# Side-chain changes at a nanobody interface with ApaG

Target, protein ApaG from Azoarcus sp.: MSKSETYRIEVEAVAEYVEAQSNPEDDHYVFAYNITIRNTGTVAARLVSRHWVITDGTGHVQEVHGQGVVGEQPLLAPGESFRYTSGSVLETAVGTMHGSYQMEASDGHRFDAPIPAFMLAMPRVLH

Starting nanobody: QWQLVESGGGLVQAGGSLRLSCTASGFTISGLDLGWYRQTAGNEREWVAWISSDGRTRYADSVKGRFTISRDNAKNTVYLQMNSLKPEDTAVYYCAALDWLPGGYQFYLYWGQGTPVTVSS

Here is the predicted structure of the unmutated complex.
């Protein structure tokens, strides 16, 4: 059994603009993103930490490192999912995010779960 | 440990009123921004109303003038007063709490379990 089958975490992110918290006149754009993390591998794995790379519309890059997510380090058995909602503030109406979660399998093997890039966009910018 | 629990949903006739409550346990709401969302079957969750920690309110266009959000920090509760209800208000209503991380650049959004509201014609 290959490592890619044993240690496999799939990540989906769906973003939305949060109009209620945003103020475009002050270059304050709030985005929420719903994250689903699913263990599609054969070994249980714990989410230890997160790494985000956030790029705004001017090309400015912010990196975020932190322990866990939403105050937790969830242990995902094979077939289990964990969902949470988080968000970011940008100074531009568009940007992108990508990153990874640092995982530790129950057998002690450490690996990264990639977070595919996704767009943060205020709806009006897309007209 | 921490929870947001909605209540007050049910069946009501068009033109009627309901008051939803959402009580937090395991944390205090006094520093948090709070909101109500709703979801119909097969659709994404839609924002309804929002109240900041200092009491400023905002509403989706579809509910302006009919719904009022309020908070009672002493009771750790946020409310949604829904008046002049229409069949299209039928949904599961969720409360949400927005918790800013240090630095003010990132946040987590916590969700309640939902309370169903059905508006019959």
């Amino acid at each position: 059994m290959s490592k890619s089958e044993t240690y496999r975490i799939e990540v989906e992110a769906v973003a939305e603009y949060v109009e209620a918290q945003s103020n475009p006149e002050d270059d304050h754009y709030v985005f929420a993103y719903n994250i689903t993390i699913r263990n599609t591998g054969t070994v249980a794995a714990r989410l230890v930490s997160r790494h985000w790379v956030i790029t705004d519309g001017t090309g400015h890059v912010q990196e975020v490192h932190g322990q866990g997510v939403v105050g937790e380090q969830p242990l995902l058995a094979p077939g289990e999912s964990f969902r949470y909602t988080s968000g970011s503030v940008l100074e531009t109406a568009v940007g992108t995010m990508h990153g990874s979660y640092q995982m530790e399998a129950s057998d002690g093997h450490r690996f990264d779960a990639p977070i595919p890039a996704f767009m943060l966009a205020m709806p009006r910018v897309l007209h | 440990q921490w929870q947001l629990v909605e209540s007050g949903g049910g069946l009501v006739q068009a033109g009627g009123s309901l008051r939803l409550s959402c009580t937090a346990s395991g944390f205090t709401i006094s520093g948090l921004d709070l909101g109500w969302y709703r979801q119909t079957a097969g659709n994404e969750r839609e924002w309804v109303a929002w109240i900041s920690s200092d009491g400023r309110t905002r509403y989706a266009d579809s509910v302006k003038g009919r719904f009022t959000i309020s908070r009672d920090n002493a009771k750790n509760t946020v409310y949604l007063q829904m008046n002049s209800l229409k069949p299209e208000d039928t949904a599961v209503y969720y409360c949400a709490a927005l918790d800013w991380l240090p630095g003010g650049y990132q946040f987590y959004l916590y969700w309640g379990q939902g309370t169903p509201v059905t508006v019959s014609s």

The binder's CDR3 ran along the target strand from Thr85 to Val89, pairing with it through backbone hydrogen bonds, while CDR2 met a helix at target Ala20 and Gln21. Numbering is sequential along each chain and follows no antibody scheme.

All structures and outcomes were computed rather than measured. Each trial changed the template, meaning the best binder so far.

## The CDR3 loop and the helix contacts

Trial 1 made Trp100→Met/Tyr108→Val. Trp100 had rested on target Val89, while Tyr108 lay against target Val69, Val70, Tyr84 and Ser86 and hydrogen-bonded to Arg50 and the Val70 backbone. With these changes introduced, predicted affinity fell sharply. The binder could not be placed reliably, perhaps because valine was too small to replace the ring.

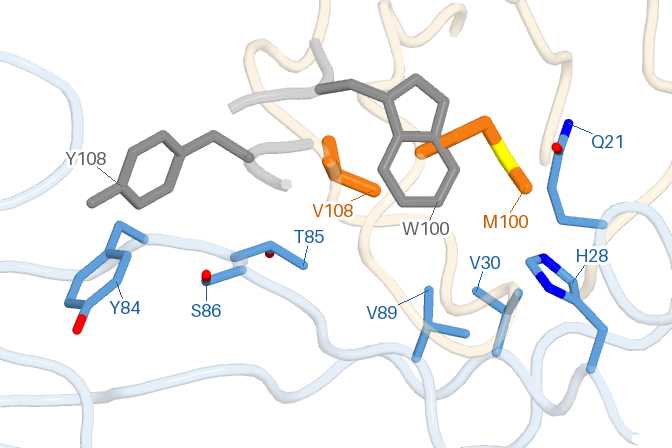
Trp100→Met/Tyr108→Val overlaid on the template pose near target Tyr84 and Val89, with old side chains gray, new ones orange and target residues blue. In every panel, a dashed line is a polar contact in that particular model; the text goes by what most predictions agree on, which may be fewer bonds.

Trial 2 made Arg58→His/Gly104→Phe. Arg58 had hydrogen-bonded to the backbone of target Ala20, and Gly104 grazed target Val89. Following these changes, modelled binding was reduced. No dependable pose emerged; histidine may have lacked reach, or the loop may have needed glycine's flexibility.

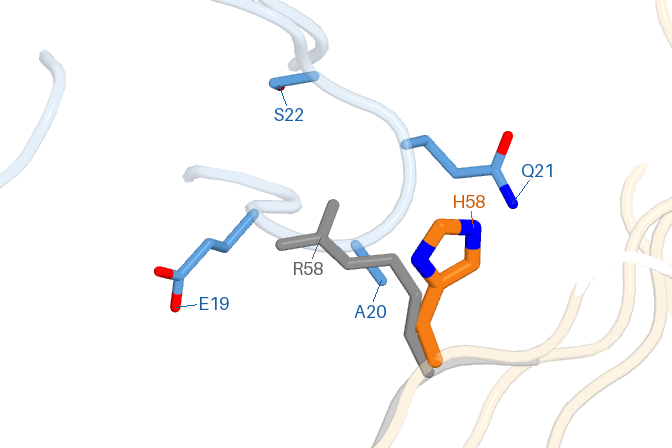
Arg58→His near target Ala20 and Gln21.

Trial 3, Arg58→Tyr/Trp100→Val, replaced the residues contacting target Ala20 and Val89. This variant was predicted to bind far more loosely. Its placement was uncertain. Both trials that shrank Trp100 fared badly, suggesting a role for its broad ring, although neither isolated it.

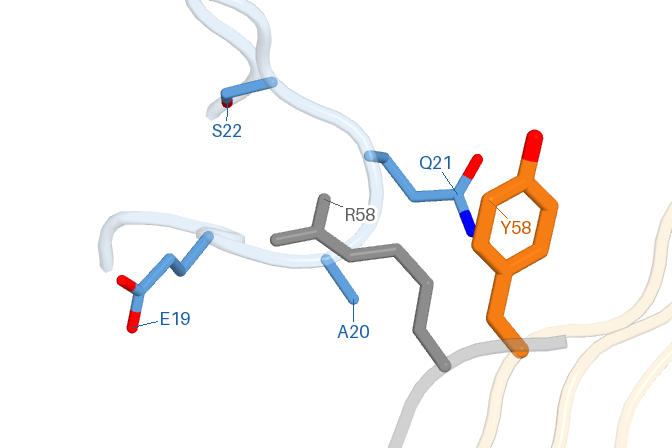
Arg58→Tyr beside target Glu19 to Ser22.

Trial 4 made Asp33→Leu/Trp50→Tyr/Leu109→Arg. Trp50 had leaned on target Gln21, which Asp33 only brushed, and Leu109 met target Thr85 through packing and a backbone hydrogen bond. With all three introduced, computed affinity dropped steeply. No reliable contacts were available to show which change was responsible.

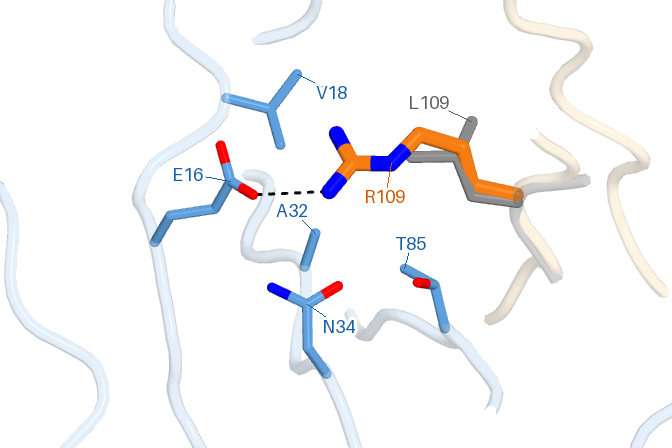
Leu109→Arg near target Asn34 and Thr85.

Trial 5, Trp50→Arg/Tyr108→Phe, replaced the ring on target Gln21 and removed the hydroxyl near target Arg50 and Val70. Following these changes, predicted binding was greatly reduced. The pose was unresolved; a flexible, charged arginine may have been a poor substitute for tryptophan's flat surface.

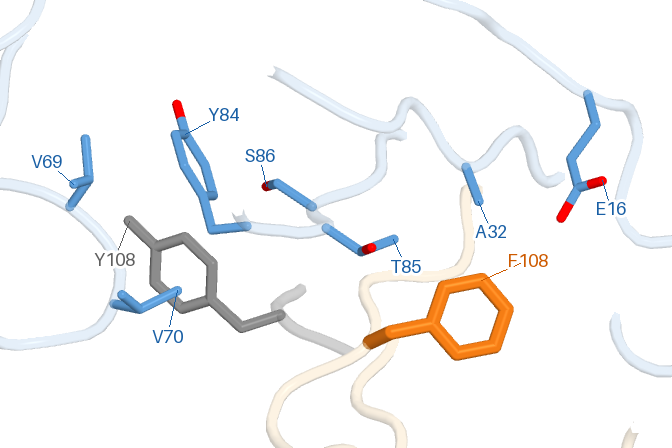
Tyr108→Phe overlaid on the template pose near target Val69, Val70 and Tyr84.

Trial 6 made Leu101→Pro/Tyr105→Met. Leu101 had lightly touched target Arg50, and the Tyr105 backbone paired with target Val89. The variant was expected to bind much more loosely. It had no well-defined pose, possibly because proline restricted the shape of CDR3.

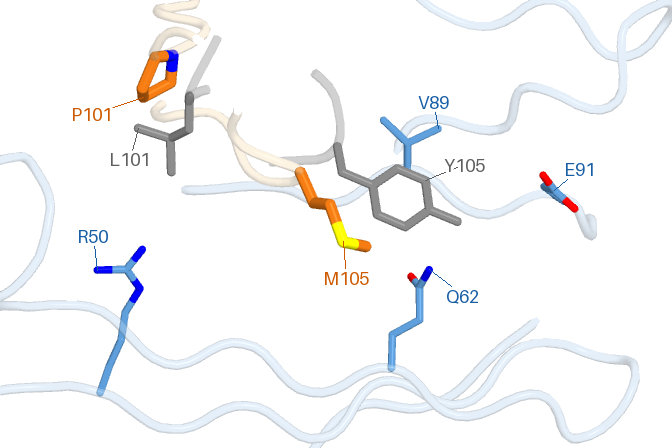
Leu101→Pro/Tyr105→Met with target Arg50 and Val89.

## The target strand and the adjoining valine patch

Trial 7 made Trp50→Ser/Tyr105→Phe/Phe107→Thr. The first two residues had contacted target Gln21 and Val89, respectively. Phe107 had covered target Val30, Ala32, Ser86 and Gly87, its backbone hydrogen-bonding to the last two. With these changes introduced, predicted affinity fell sharply. The binder's position was uncertain, plausibly because two aromatic surfaces were gone.

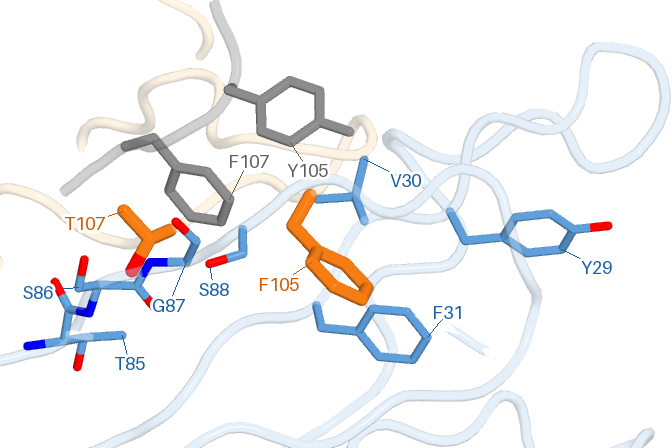
Tyr105→Phe/Phe107→Thr overlaid on the template pose near target Val30 and Gly87.

Trial 8, Gly104→Ile/Phe107→Arg/Tyr108→His, altered the glycine beside target Val89 and the rings on target Val30 and Val70. Following these changes, modelled binding was much reduced. No trustworthy pose resulted; the more polar residues at 107 and 108 probably suited those valines poorly.

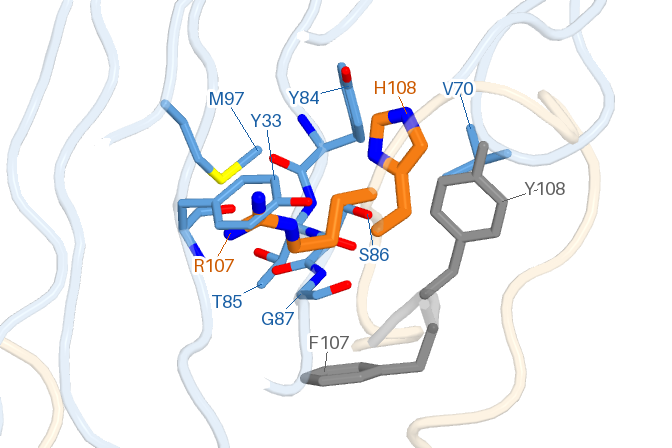
Phe107→Arg/Tyr108→His overlaid on the template pose near target Val70 and Ser86.

Trial 9 made Tyr108→Trp/Tyr110→Phe. Tyr108 had hydrogen-bonded to target Arg50 and Val70, while Tyr110 scarcely reached Val70. This variant was predicted to bind about as tightly as the template, which was retained. Trp108 covered the same patch without those bonds, and Phe110 settled against target Val70. Aromatic packing apparently could stand in for the polar contacts.

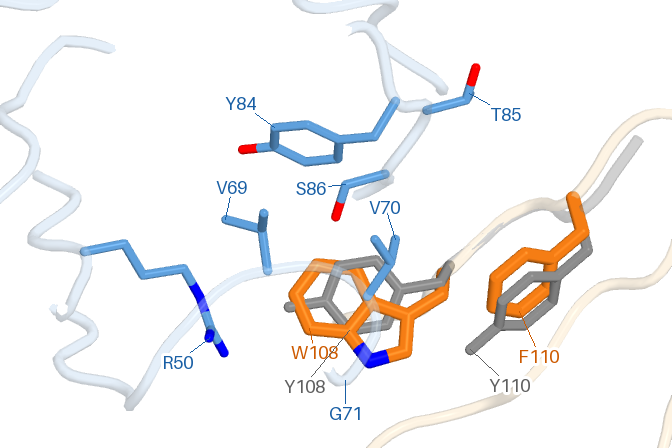
Tyr108→Trp/Tyr110→Phe with target Arg50, Val70 and Tyr84.

Trial 10, Leu101→Glu/Phe107→Asn, changed a marginal contact with target Arg50 and the ring over target Val30. With the pair introduced, computed affinity fell steeply. The pose was too uncertain to show any salt bridge to Arg50, and asparagine likely offered too little nonpolar surface.

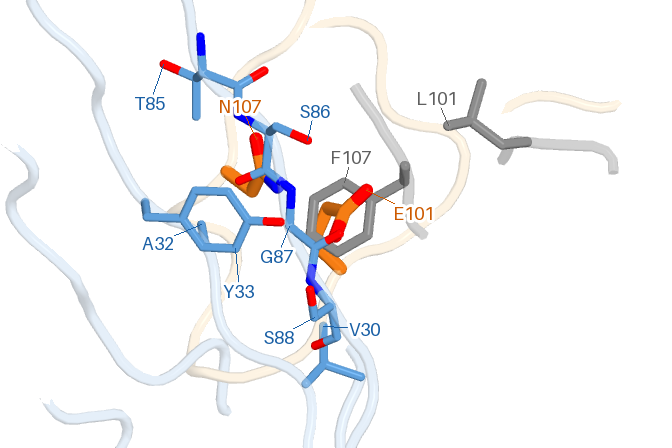
Leu101→Glu/Phe107→Asn overlaid on the template pose near target Val30 and Ser86.

Trial 11, Phe107→Ile/Leu109→Asp, replaced two residues paired with the target strand at Gly87 and Thr85. Following these changes, predicted binding was greatly reduced. No reliable arrangement was found. Isoleucine may have lacked the ring's shape, or aspartate, a poor strand former, may have disturbed the pairing.

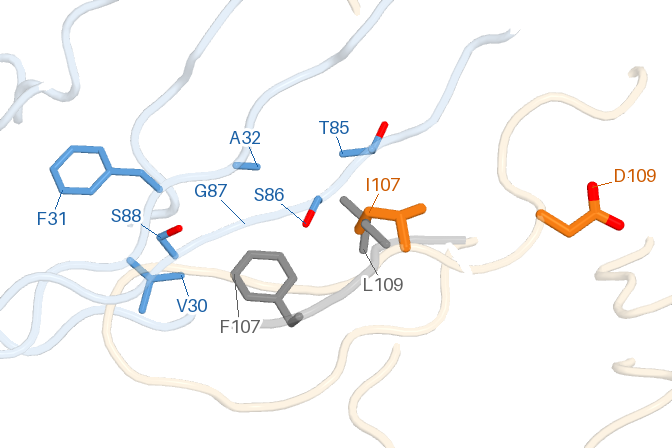
Phe107→Ile/Leu109→Asp overlaid on the template pose near target Val30 and Thr85.

Trial 12, Asp33→Leu/Phe107→Gln, altered a faint contact with target Gln21 and the packing on target Val30 and Ala32. The variant was modelled as binding far more loosely. Like every variant lacking Phe107, it could not be positioned with confidence, suggesting that this ring was an anchor.

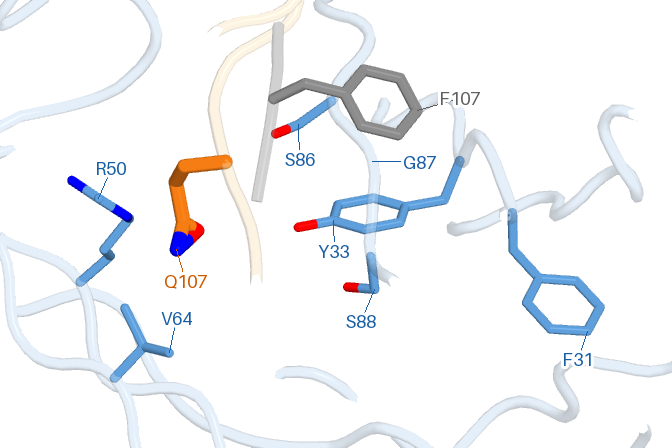
Phe107→Gln near target Tyr33, Ser86 and Gly87.

## The helix at Ala20 and the region around Thr85

Trial 13, Arg58→Gln/Tyr108→Thr, replaced the side chains bonded to the backbones of target Ala20 and Val70. With both changes introduced, predicted affinity dropped sharply. The binding geometry was unresolved; threonine, like valine earlier, was probably too small at position 108.

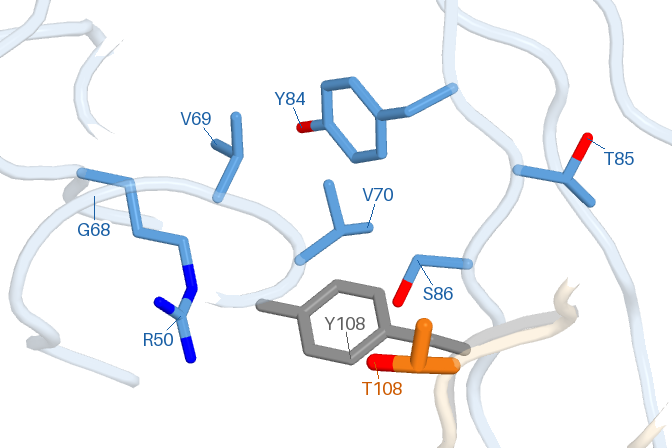
Tyr108→Thr with target Arg50, Val70 and Tyr84.

Trial 14, Arg58→Lys/Leu109→Asp, changed the partners of target Ala20 and Thr85. Following these changes, computed binding was much reduced. No pose was dependable. Aspartate, the less conservative change and one shared with trial 11, was the likelier cause.

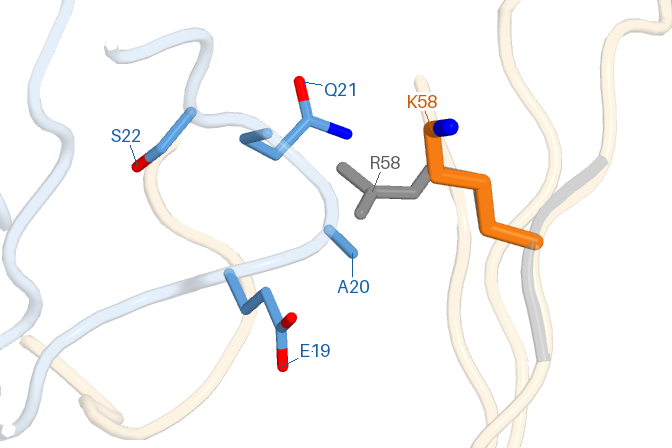
Arg58→Lys overlaid on the template pose near target Ala20.

Trial 15 made Tyr105→Leu/Tyr108→Phe. Tyr105 had paired with the backbone of target Val89, and Tyr108 had hydrogen-bonded to target Arg50 and Val70. This variant was predicted to bind more tightly and became the template.

Leu105 kept the backbone bond and added packing against Val89, while Phe108 covered its patch without hydrogen bonds. Binder Tyr110 gained contact with target Val70, and binder Trp50 lost its contact with target Gln21. Better nonpolar packing plausibly explained the gain. Because Phe108 had also appeared in trial 5, that loss now pointed toward Trp50→Arg.

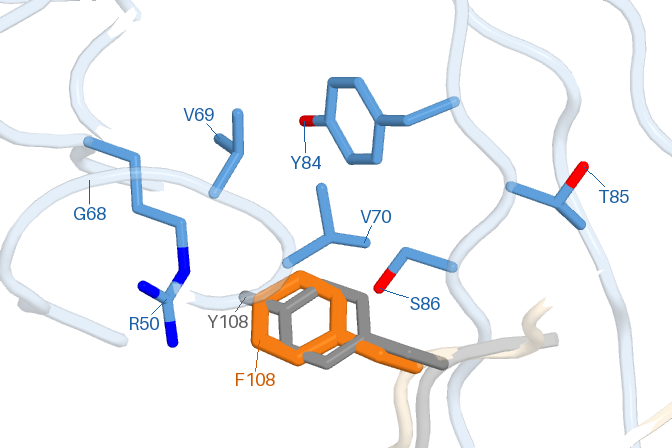
Tyr108→Phe among target Arg50, Val69, Val70 and Tyr84.

Trial 16 made Ile29→Phe/Arg58→Lys. Ile29 had no persistent target contact, whereas Arg58 touched target Ala20 and hydrogen-bonded to its backbone. With these changes introduced, predicted affinity rose, and both were carried forward. Phe29 made no lasting contact either, and Lys58 lay against Ala20 without the bond, so the contacts did not explain the gain.

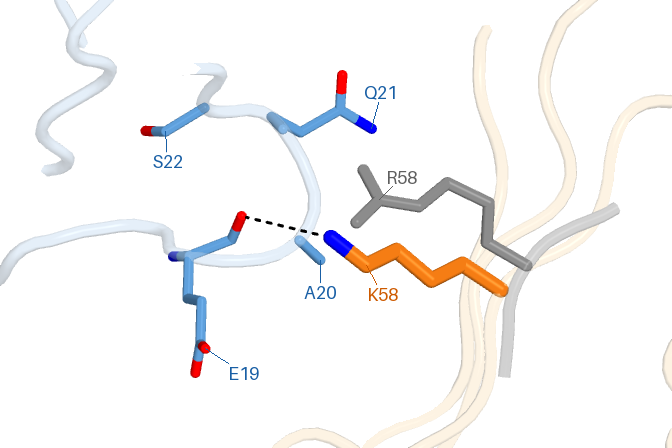
Arg58→Lys beside target Ala20 and Gln21.

Trial 17 made Leu32→Ala/Pro102→Lys/Leu109→Met. Of these, only Leu109 had consistently engaged the target, at Thr85. Following the changes, modelled binding was enhanced, and the variant became the template.

Met109 preserved the packing and backbone bond, and the other two residues still made no regular contact. Binder Phe107 lost contact with target Ala32, and binder Glu44 no longer sat close to target Glu16. Relief of that like-charge repulsion may have helped, but no single change could be credited.

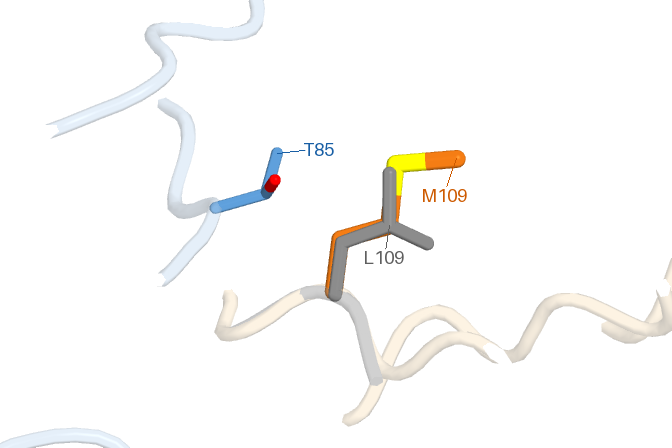
Leu109→Met beside target Thr85.

Trial 18 made Ala32→Lys/Lys58→Arg/Phe108→Tyr. Binder Ala32 had no stable contact, Lys58 now both touched and hydrogen-bonded to target Ala20, and Phe108 covered the patch around target Val70. The variant was predicted to bind more loosely, and the template was kept.

Tyr108 regained its two hydrogen bonds, and Arg58 bonded to the backbones of target Ala20 and Ser22. Binder Asp33 and Gln106 gained bonds to target Gln21 and Tyr33, and binder Trp50 met target Ala20. However, binder Gln1 left target Glu72, and binder Trp2 lost its bond to the target Val70 backbone. The added bonds may not have repaid those losses and the cost of stripping water from polar groups.

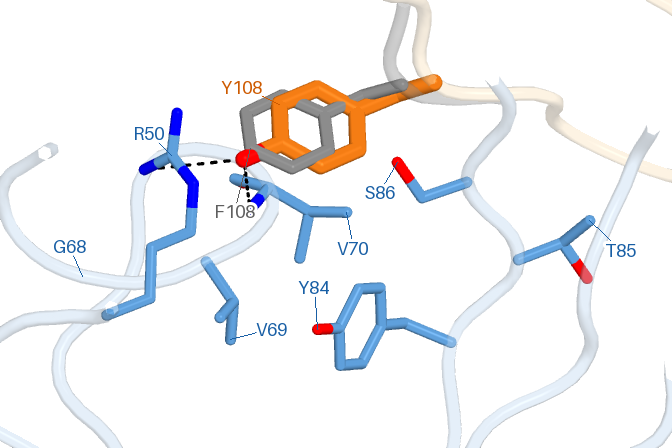
Phe108→Tyr with target Arg50, Val70 and Tyr84.

## The whole interface

The best design came from trial 17 and was predicted to bind far better than the starting nanobody. It carried Ile29→Phe/Leu32→Ala/Arg58→Lys/Pro102→Lys/Tyr105→Leu/Tyr108→Phe/Leu109→Met.

Final sequence: QWQLVESGGGLVQAGGSLRLSCTASGFTFSGADLGWYRQTAGNEREWVAWISSDGRTKYADSVKGRFTISRDNAKNTVYLQMNSLKPEDTAVYYCAALDWLKGGLQFFMYWGQGTPVTVSS

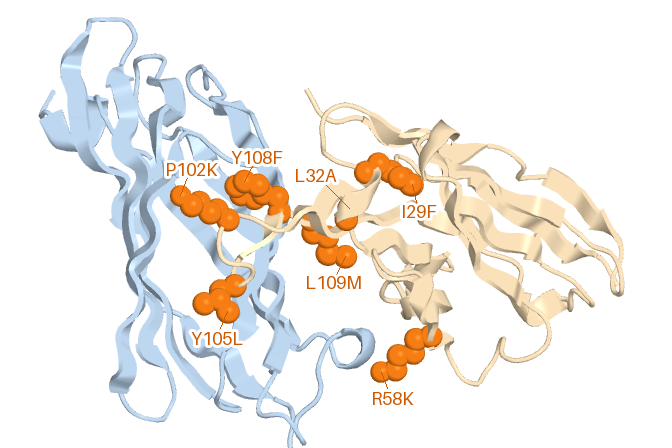
The final complex, with the target pale blue, the binder pale orange and side chains that differ from the start as orange spheres.

The predictions favored a binder whose residues 105 to 109 paired with the target strand from Thr85 to Val89 and covered the nearby nonpolar surface. That meant leucine at 105, phenylalanine at 107, a large aromatic ring at 108 (phenylalanine in the best design) and an uncharged methionine or leucine at 109. Around this core they favored keeping Trp100 against target Val89, with Trp50 and a long basic residue such as Lys58 at the target helix.

Because changes were always combined, each preference remains an inference. The predictions argued against losing the ring at 107, small residues or histidine at 108, charge at 109, and pursuing extra hydrogen bonds at the expense of existing contacts.